# Fitting a nanobody to a DUF1874 domain-containing protein

A proline in a surface loop of the target, with three of the binder's phenylalanines gathered around it, is the landmark of this site. The target is a DUF1874 domain-containing protein from Acidithiobacillaceae, and the binder is a 125-residue nanobody, numbered sequentially rather than by an antibody scheme. All structures and binding changes here are computed, with no measurement to confirm them.

Target: MTIYLFNTAILTDYGTWRLSGPVAVTAVQELLHEGFQSAIGHQTTADYLTEILQLPIPLARIDAHLQVGDRAIVYRLHERQREGHLLSLAELRSTPFSFALLERLI

Starting binder: EVQLLESGGGLVQPGGSLRLSCAASGRTDDIFAMGWFRQAPGKGREFVATIFVIGGFTYYGDSVKGRFTISRDNSKNTAYLQMNSLRAEDTAVYYCAAIEGPRISRSDPEGYDYWGQGTQVTVSS

A model of the two together, with the target as the first chain:
Amino acid sequence: MTIYLFNTAILTDYGTWRLSGPVAVTAVQELLHEGFQSAIGHQTTADYLTEILQLPIPLARIDAHLQVGDRAIVYRLHERQREGHLLSLAELRSTPFSFALLERLI
Amino acid sequence: EVQLLESGGGLVQPGGSLRLSCAASGRTDDIFAMGWFRQAPGKGREFVATIFVIGGFTYYGDSVKGRFTISRDNSKNTAYLQMNSLRAEDTAVYYCAAIEGPRISRSDPEGYDYWGQGTQVTVSS
Repeated sequence: MTIYLFNTAILTDYGTWRLSGPVAVTAVQELLHEGFQSAIGHQTTADYLTEILQLPIPLARIDAHLQVGDRAIVYRLHERQREGHLLSLAELRSTPFSFALLERLI
Repeated sequence: EVQLLESGGGLVQPGGSLRLSCAASGRTDDIFAMGWFRQAPGKGREFVATIFVIGGFTYYGDSVKGRFTISRDNSKNTAYLQMNSLRAEDTAVYYCAAIEGPRISRSDPEGYDYWGQGTQVTVSS
């Protein structure tokens, strides 16, 4: 069973999925503690998540493919992003966010 | 492809110290973590320590916490394990291992992508 770290809620296949939350930072830390698969594609986001989760978050530009029973922690920004604009670390620190849990059930 | 070469093993008295080195060569740009596992005769492979490239995060097995220190030289792609207050039960072959990423593992040897050949550490009076 694999747990992923995403910066958007991506459904990687047809199926039944559950999105729940918000998930507290401490619960995210526990879920990711022993290992996870990063899918964070921008360095400033990886740096910020490393800071707030106190876990080593690698940059990963991957084509994720979740199996049934796999889960993802989803980092969700609560502001609309301008097309093509990559947020700075300072902007990320000032942007409201939450974590969600995405599960592939079928 | 990455190759790992351990050095610094040997015979030491209880209470003594050793420093192990693990030099990485080949395509080292993608190494995300370097760590150590050990295997005593008749036992499975035990997690010792790992250090991550990002933030210098370190993790230790319960049996070595407080006595061993892992560190890394980024410019030389080399990880070090400083072993202090050595005990007879620390006798083992010590293996260097590395994670290429982007999958992270902490203590599970199956999460490590590359392995060295091992270096013997023997603690005996």

That proline is Pro56, and the phenylalanines are Phe32 in CDR1 and Phe52 and Phe57 in CDR2. In CDR3, Pro102, Ile104 and Arg106 make backbone hydrogen bonds to the target's Ser38, Phe36 and Glu34, respectively. Each design is built on and compared with the best so far, called the reference.

## Tyrosine for Phe32, asparagine for Arg106

If tyrosine goes in place of Phe32 and asparagine in place of Arg106, predicted binding weakens sharply. Phe32 lies against the target's Pro56 and Pro58, while Arg106 packs against and hydrogen-bonds to its His33. The variant cannot be placed reliably, and neither mutation can be blamed alone.

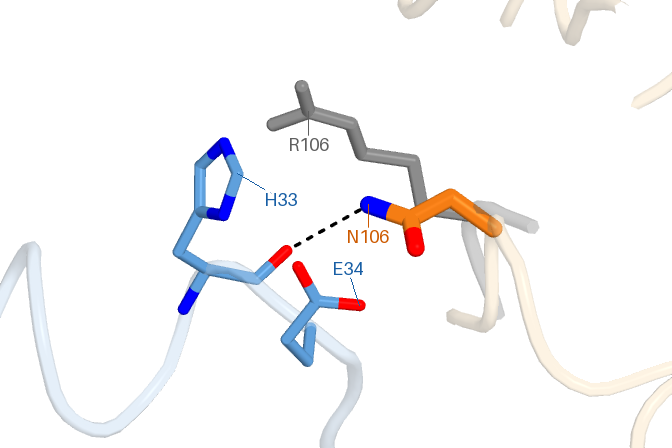
Asparagine (orange) in place of Arg106 (gray), with target His33 and Glu34 in blue. The close-ups each come from a single predicted structure, whose polar contacts are dashed; some don't hold up in repeat predictions, and the text doesn't count them.

## Proline for Arg106

Introduced into the reference, proline in place of Arg106 produces a large predicted loss in binding. There is no dependable pose, but proline lacks both arginine's polar side chain and a backbone NH, which could cost the bonds to target His33 and Glu34.

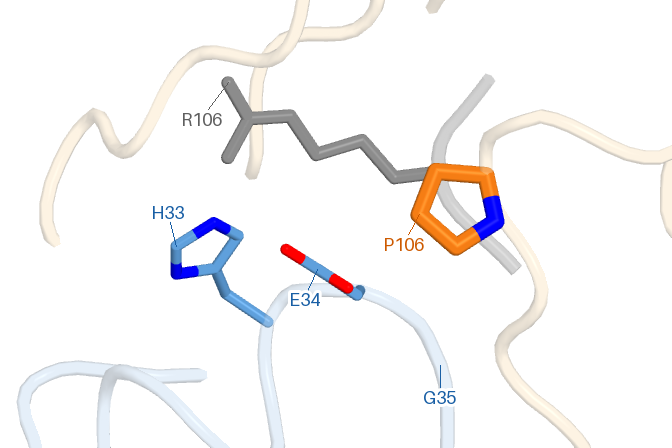
Proline in place of Arg106, beside target His33, Glu34 and Gly35.

## Leucine for Phe52, histidine for Arg103

With leucine in place of Phe52 and histidine in place of Arg103, the binder's modelled hold loosens greatly. Phe52 rests on target Pro56, whereas Arg103 only grazes the target. Losing the ring is a tempting explanation, but the mutations come together and the new geometry is uncertain.

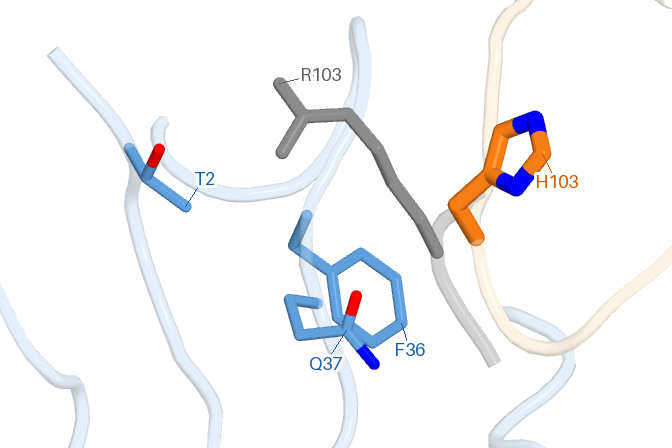
Histidine in place of Arg103, near target Thr2, Phe36 and Gln37.

## Leucine for Phe32, phenylalanine for Ile54

As for leucine in place of Phe32 with phenylalanine in place of Ile54, this design is predicted to bind more tightly. Leu32 keeps target Pro58 but leaves Pro56, while residue 54 moves from target Thr50 to Pro56 and Ile57. Both offer nonpolar surface to a nonpolar loop, and both pass into the new reference.

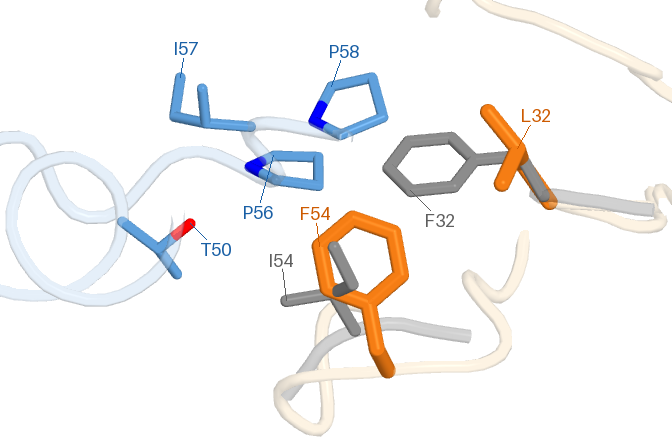
Phenylalanine in place of Ile54 and leucine in place of Phe32, with target Thr50, Pro56, Ile57 and Pro58.

## Alanine for Arg103, leucine for Ile104

Computed affinity with alanine in place of Arg103 and leucine in place of Ile104 turns out far lower. Ile104 sits against target Phe36 and Pro58, where leucine's different branching may fit poorly. No trustworthy pose emerges, and losing Arg103 could also matter.

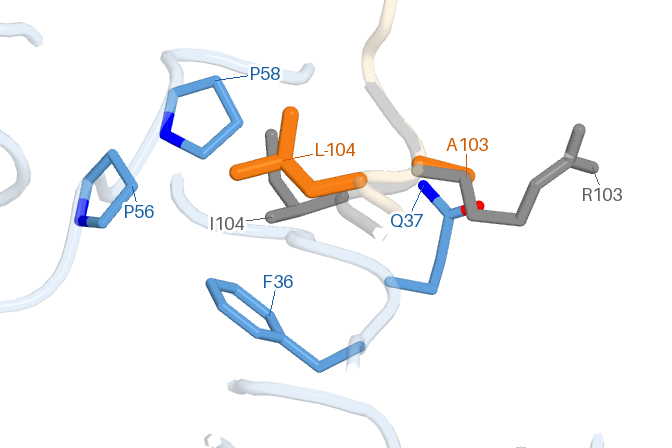
Leucine in place of Ile104 and alanine in place of Arg103, with target Phe36, Gln37, Pro56 and Pro58.

## Isoleucine for Phe54

If isoleucine returns in place of Phe54, predicted binding improves. The ring touches target Pro56 and Ile57, whereas isoleucine spans Pro56 and Pro58, perhaps a closer fit. This becomes the reference. It differs from the start only by Leu32, which therefore earns the credit so far.

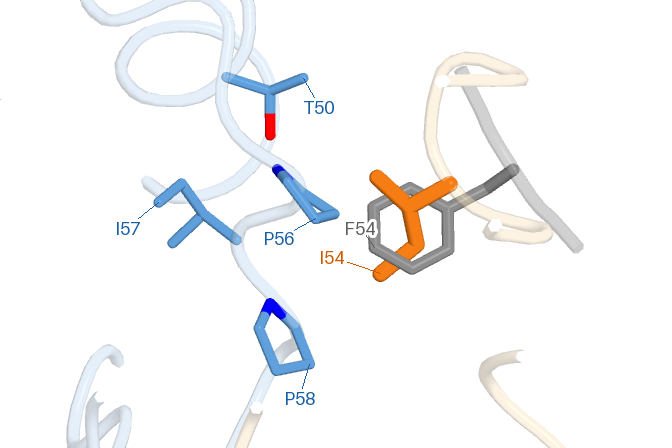
Isoleucine in place of Phe54, with target Thr50, Pro56, Ile57 and Pro58.

## Isoleucine for Arg106

Introduced into the reference, isoleucine in place of Arg106 produces a steep loss in computed binding. Arginine here hydrogen-bonds to both the side chain and backbone of target His33. A hydrocarbon side chain cannot, which may be why the variant finds no convincing pose.

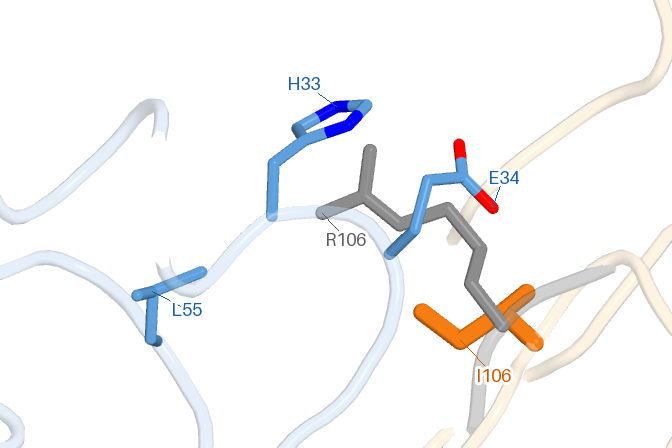
Isoleucine in place of Arg106, overlaid on the earlier design's pose, with target His33, Glu34 and Leu55.

## Tyrosine for Ile104, asparagine for Ser105

With tyrosine in place of Ile104 and asparagine in place of Ser105, the predicted hold loosens severely. Ser105 merely brushes target Glu34 and Gly35, so suspicion falls on a bulky ring where isoleucine meets target Phe36. The model is too uncertain to confirm this.

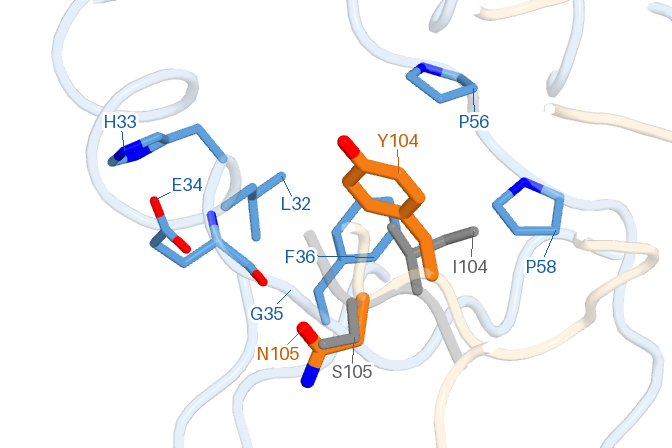
Tyrosine in place of Ile104 and asparagine in place of Ser105, with target Leu32 through Phe36, Pro56 and Pro58.

## Serine for Ala33 and Pro102

As for serine in place of both Ala33 and Pro102, this design is expected to bind more tightly. The reference's Pro102 only leans on target Ala60. Ser102 keeps that contact and adds, on the target, backbone and side-chain hydrogen bonds to Gln37, backbone pairing with Ser38 and packing against Pro58. Serine's NH and hydroxyl, both absent from proline, plausibly suit this polar strand.

Ile104 also gains target Gly35 and Pro56, while Arg106 loses its bond to the backbone of target His33. Ser33 makes no persistent contact, though an indirect contribution remains possible. Both serines are carried forward.

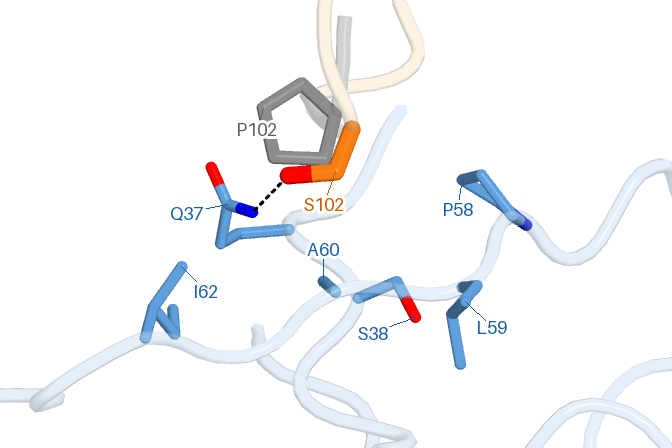
Serine in place of Pro102, with target Gln37, Ser38, Pro58 and Ala60.

## Leucine for Ser102, glycine for Arg106

Predicted affinity with leucine in place of Ser102 and glycine in place of Arg106 turns out much lower. The side chains that bond to target Gln37 and His33 both disappear, probably loosening CDR3 at two points, and no reliable pose remains.

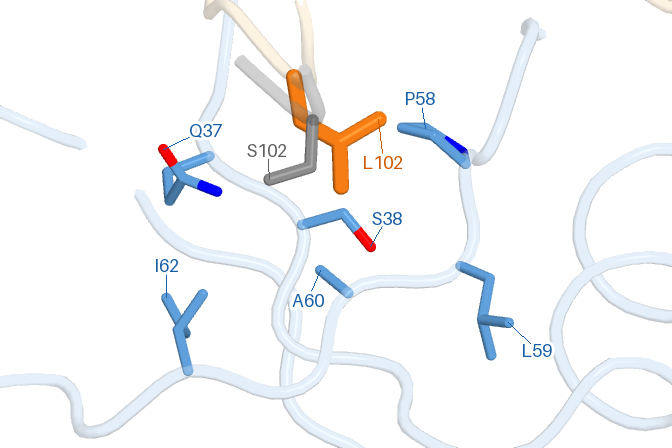
Leucine in place of Ser102, overlaid on the earlier design's pose, with target Gln37, Ser38 and Ala60.

## Leucine for Phe57

If leucine goes in place of Phe57, modelled binding weakens. The ring covers target Thr50, Gln54, Leu55 and Pro56, while leucine reaches only the last two. This patch seems to reward a broad side chain.

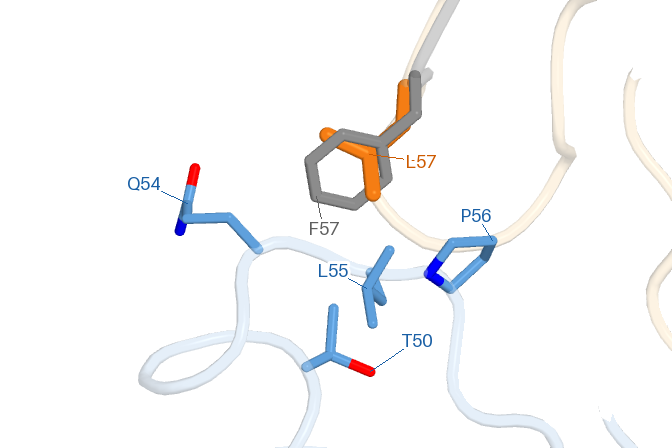
Leucine in place of Phe57, with target Thr50, Gln54, Leu55 and Pro56.

## Aspartate for Ser105

Introduced into the reference, aspartate in place of Ser105 produces a predicted loss in binding. Both residues only skim target Glu34 and Gly35, so the contacts do not explain it. Repulsion from the glutamate is one possibility.

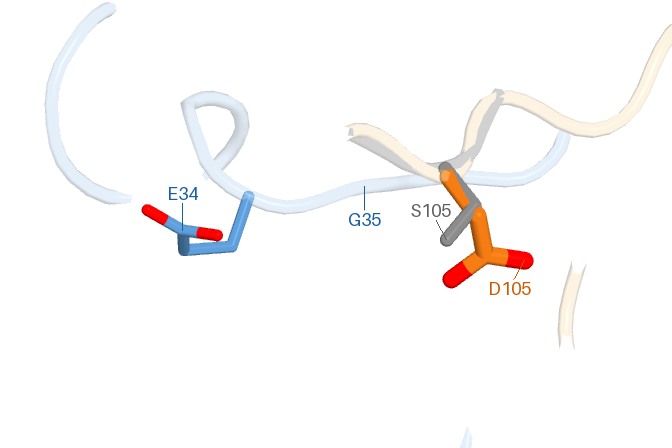
Aspartate in place of Ser105, beside target Glu34 and Gly35.

## Leucine for Ser102

With leucine in place of Ser102 alone, the computed hold loosens greatly. Leucine retains target Ala60 but gives up the hydrogen bonds to Gln37 and Ser38, and both it and the binder's Leu32 come off target Pro58. Nonpolar bulk appears a poor trade for that network.

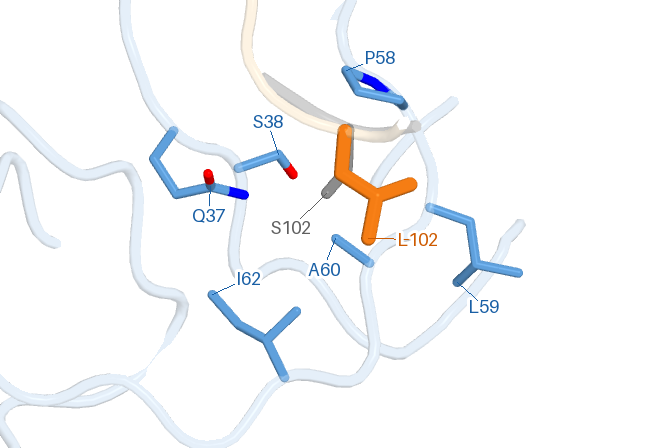
Leucine in place of Ser102, with target Gln37, Ser38, Pro58 and Ala60.

## Tyrosine for Ser102, histidine for Arg106

As for tyrosine in place of Ser102 with histidine in place of Arg106, this design is predicted to bind far more loosely. Tyr102 keeps its backbone bonds and reaches target Leu59 and Ile62, but loses Pro58 and serine's side-chain bond to Gln37. His106 bonds to the backbone of target His33 instead of its ring. Either change could be responsible.

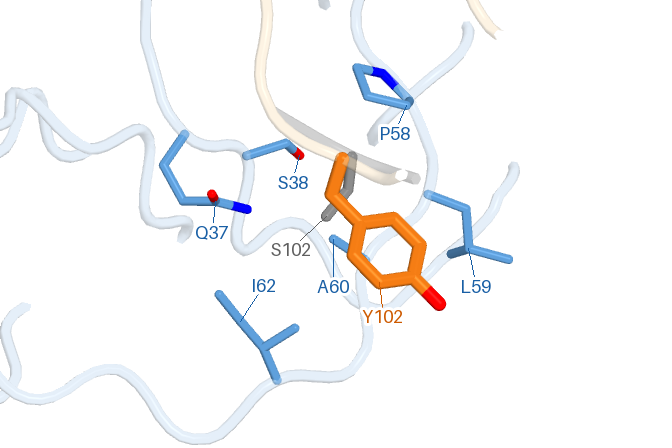
Tyrosine in place of Ser102, with target Gln37, Ser38, Leu59 and Ile62.

## Lysine for Phe57, phenylalanine for Ile104

Modelled affinity with lysine in place of Phe57 and phenylalanine in place of Ile104 turns out far lower. Lys57 touches only target Pro56. Phe104 trades target Pro58 for Glu34, and Ser102 loses Pro58 too, so thinner coverage of the loop is a likely cause.

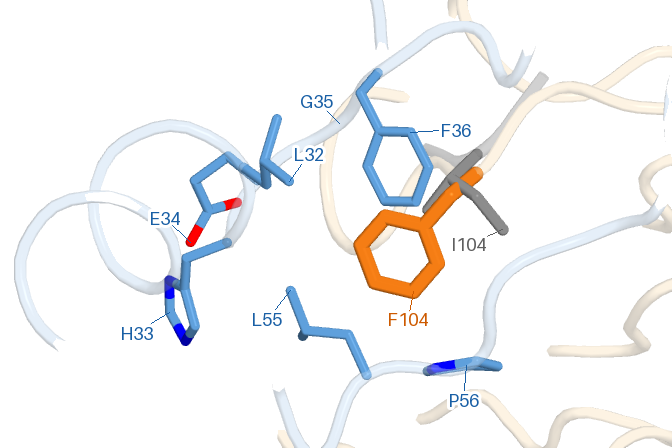
Phenylalanine in place of Ile104, with target Glu34, Gly35, Phe36 and Pro56.

## Alanine for Ile104

If alanine goes in place of Ile104, predicted binding weakens drastically. Isoleucine bridges the target's strand, at Gly35 and Phe36, and its loop, at Pro56 and Pro58. A methyl group is presumably too short for that, and the variant has no well-defined placement.

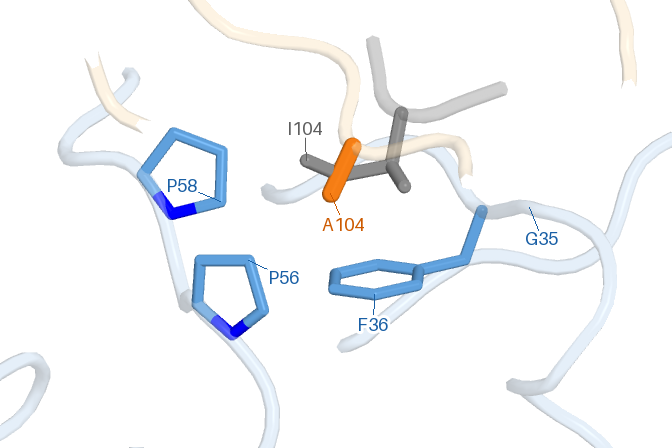
Alanine in place of Ile104, with target Gly35, Phe36, Pro56 and Pro58.

## Leucine for Phe57, histidine for Ser102

Introduced into the reference, leucine in place of Phe57 and histidine in place of Ser102 produce a large computed loss in binding. Leu57 again misses target Thr50 and Gln54. His102 still bonds to target Gln37 but forfeits serine's backbone bonds, which may explain why the pair fares worse than Leu57 alone.

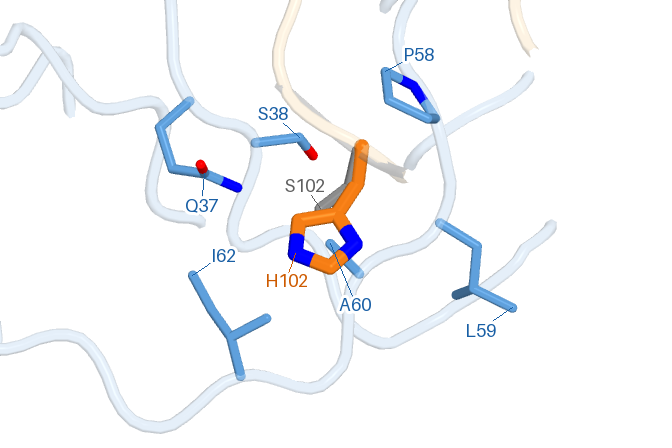
Histidine in place of Ser102, with target Gln37, Ser38, Ala60 and Ile62.

## Asparagine for Ile54, threonine for Ser102

With asparagine in place of Ile54 and threonine in place of Ser102, the predicted hold loosens. Threonine preserves the hydrogen bonds but loses target Pro58, polar Asn54 hardly reaches the loop, and Ile104 slips off target Pro56. The cost seems to lie in packing.

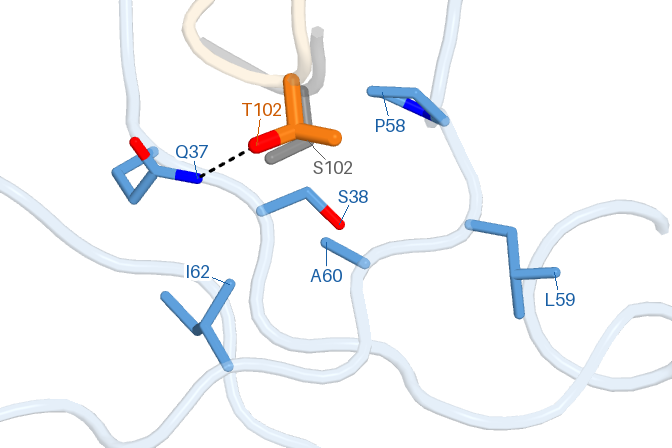
Threonine in place of Ser102, with target Gln37, Ser38, Pro58 and Ala60.

## Leucine for Ser102 and Ile104

Expected affinity with leucine in place of both Ser102 and Ile104 turns out much lower. The original residues hold the target's strand from Gly35 to Ser38, and the variant gives no credible pose. Leu102 is very costly alone, so the effect of Leu104 stays unresolved.

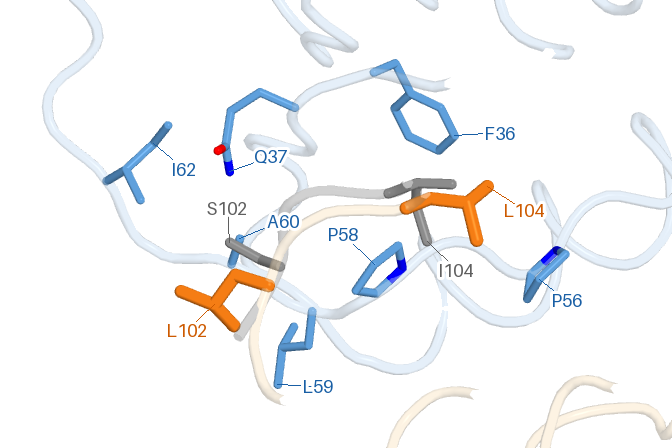
Leucine in place of Ser102 and Ile104, with target Phe36, Gln37, Pro56 and Pro58.

## What this target wants

The best design carries leucine in place of Phe32 and serine in place of both Ala33 and Pro102. It is predicted to bind far better than the start, through a confidently modelled interface.

Final binder: EVQLLESGGGLVQPGGSLRLSCAASGRTDDILSMGWFRQAPGKGREFVATIFVIGGFTYYGDSVKGRFTISRDNSKNTAYLQMNSLRAEDTAVYYCAAIEGSRISRSDPEGYDYWGQGTQVTVSS

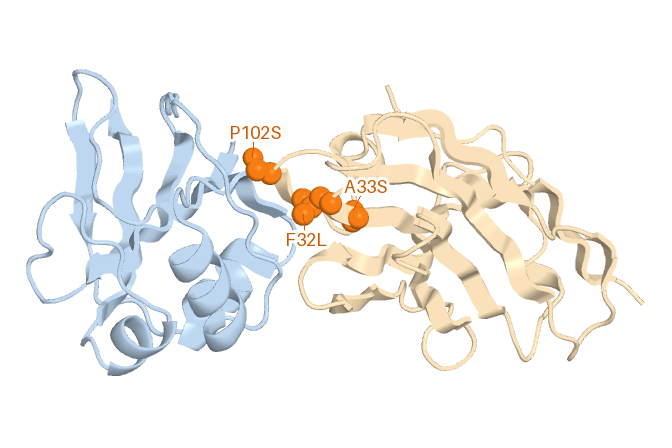
The final complex, with the target pale blue, the binder pale orange and side chains that differ from the start as orange spheres.

The predictions favor nonpolar cover from the binder's Leu32, Phe52, Ile54 and Phe57 over the target's Pro56 and Pro58. Aliphatic side chains do better than phenylalanine at binder positions 32 and 54, while 57 does best with its broad ring.

In CDR3, they favor backbone pairing with target Glu34, Phe36 and Ser38. Position 102 wants a small hydrogen-bonding serine facing target Gln37, 104 an isoleucine bridging strand and loop, and 106 an arginine against target His33. Ser107, never varied, adds a hydrogen bond to target Glu34. The changes to avoid in the binder, by these predictions, are bulk at 102, shrinking 104, replacing Arg106 or Phe57, and aspartate at 105. Rings at 104 and a polar residue at 54 also look unfavorable, though they appear only alongside other mutations.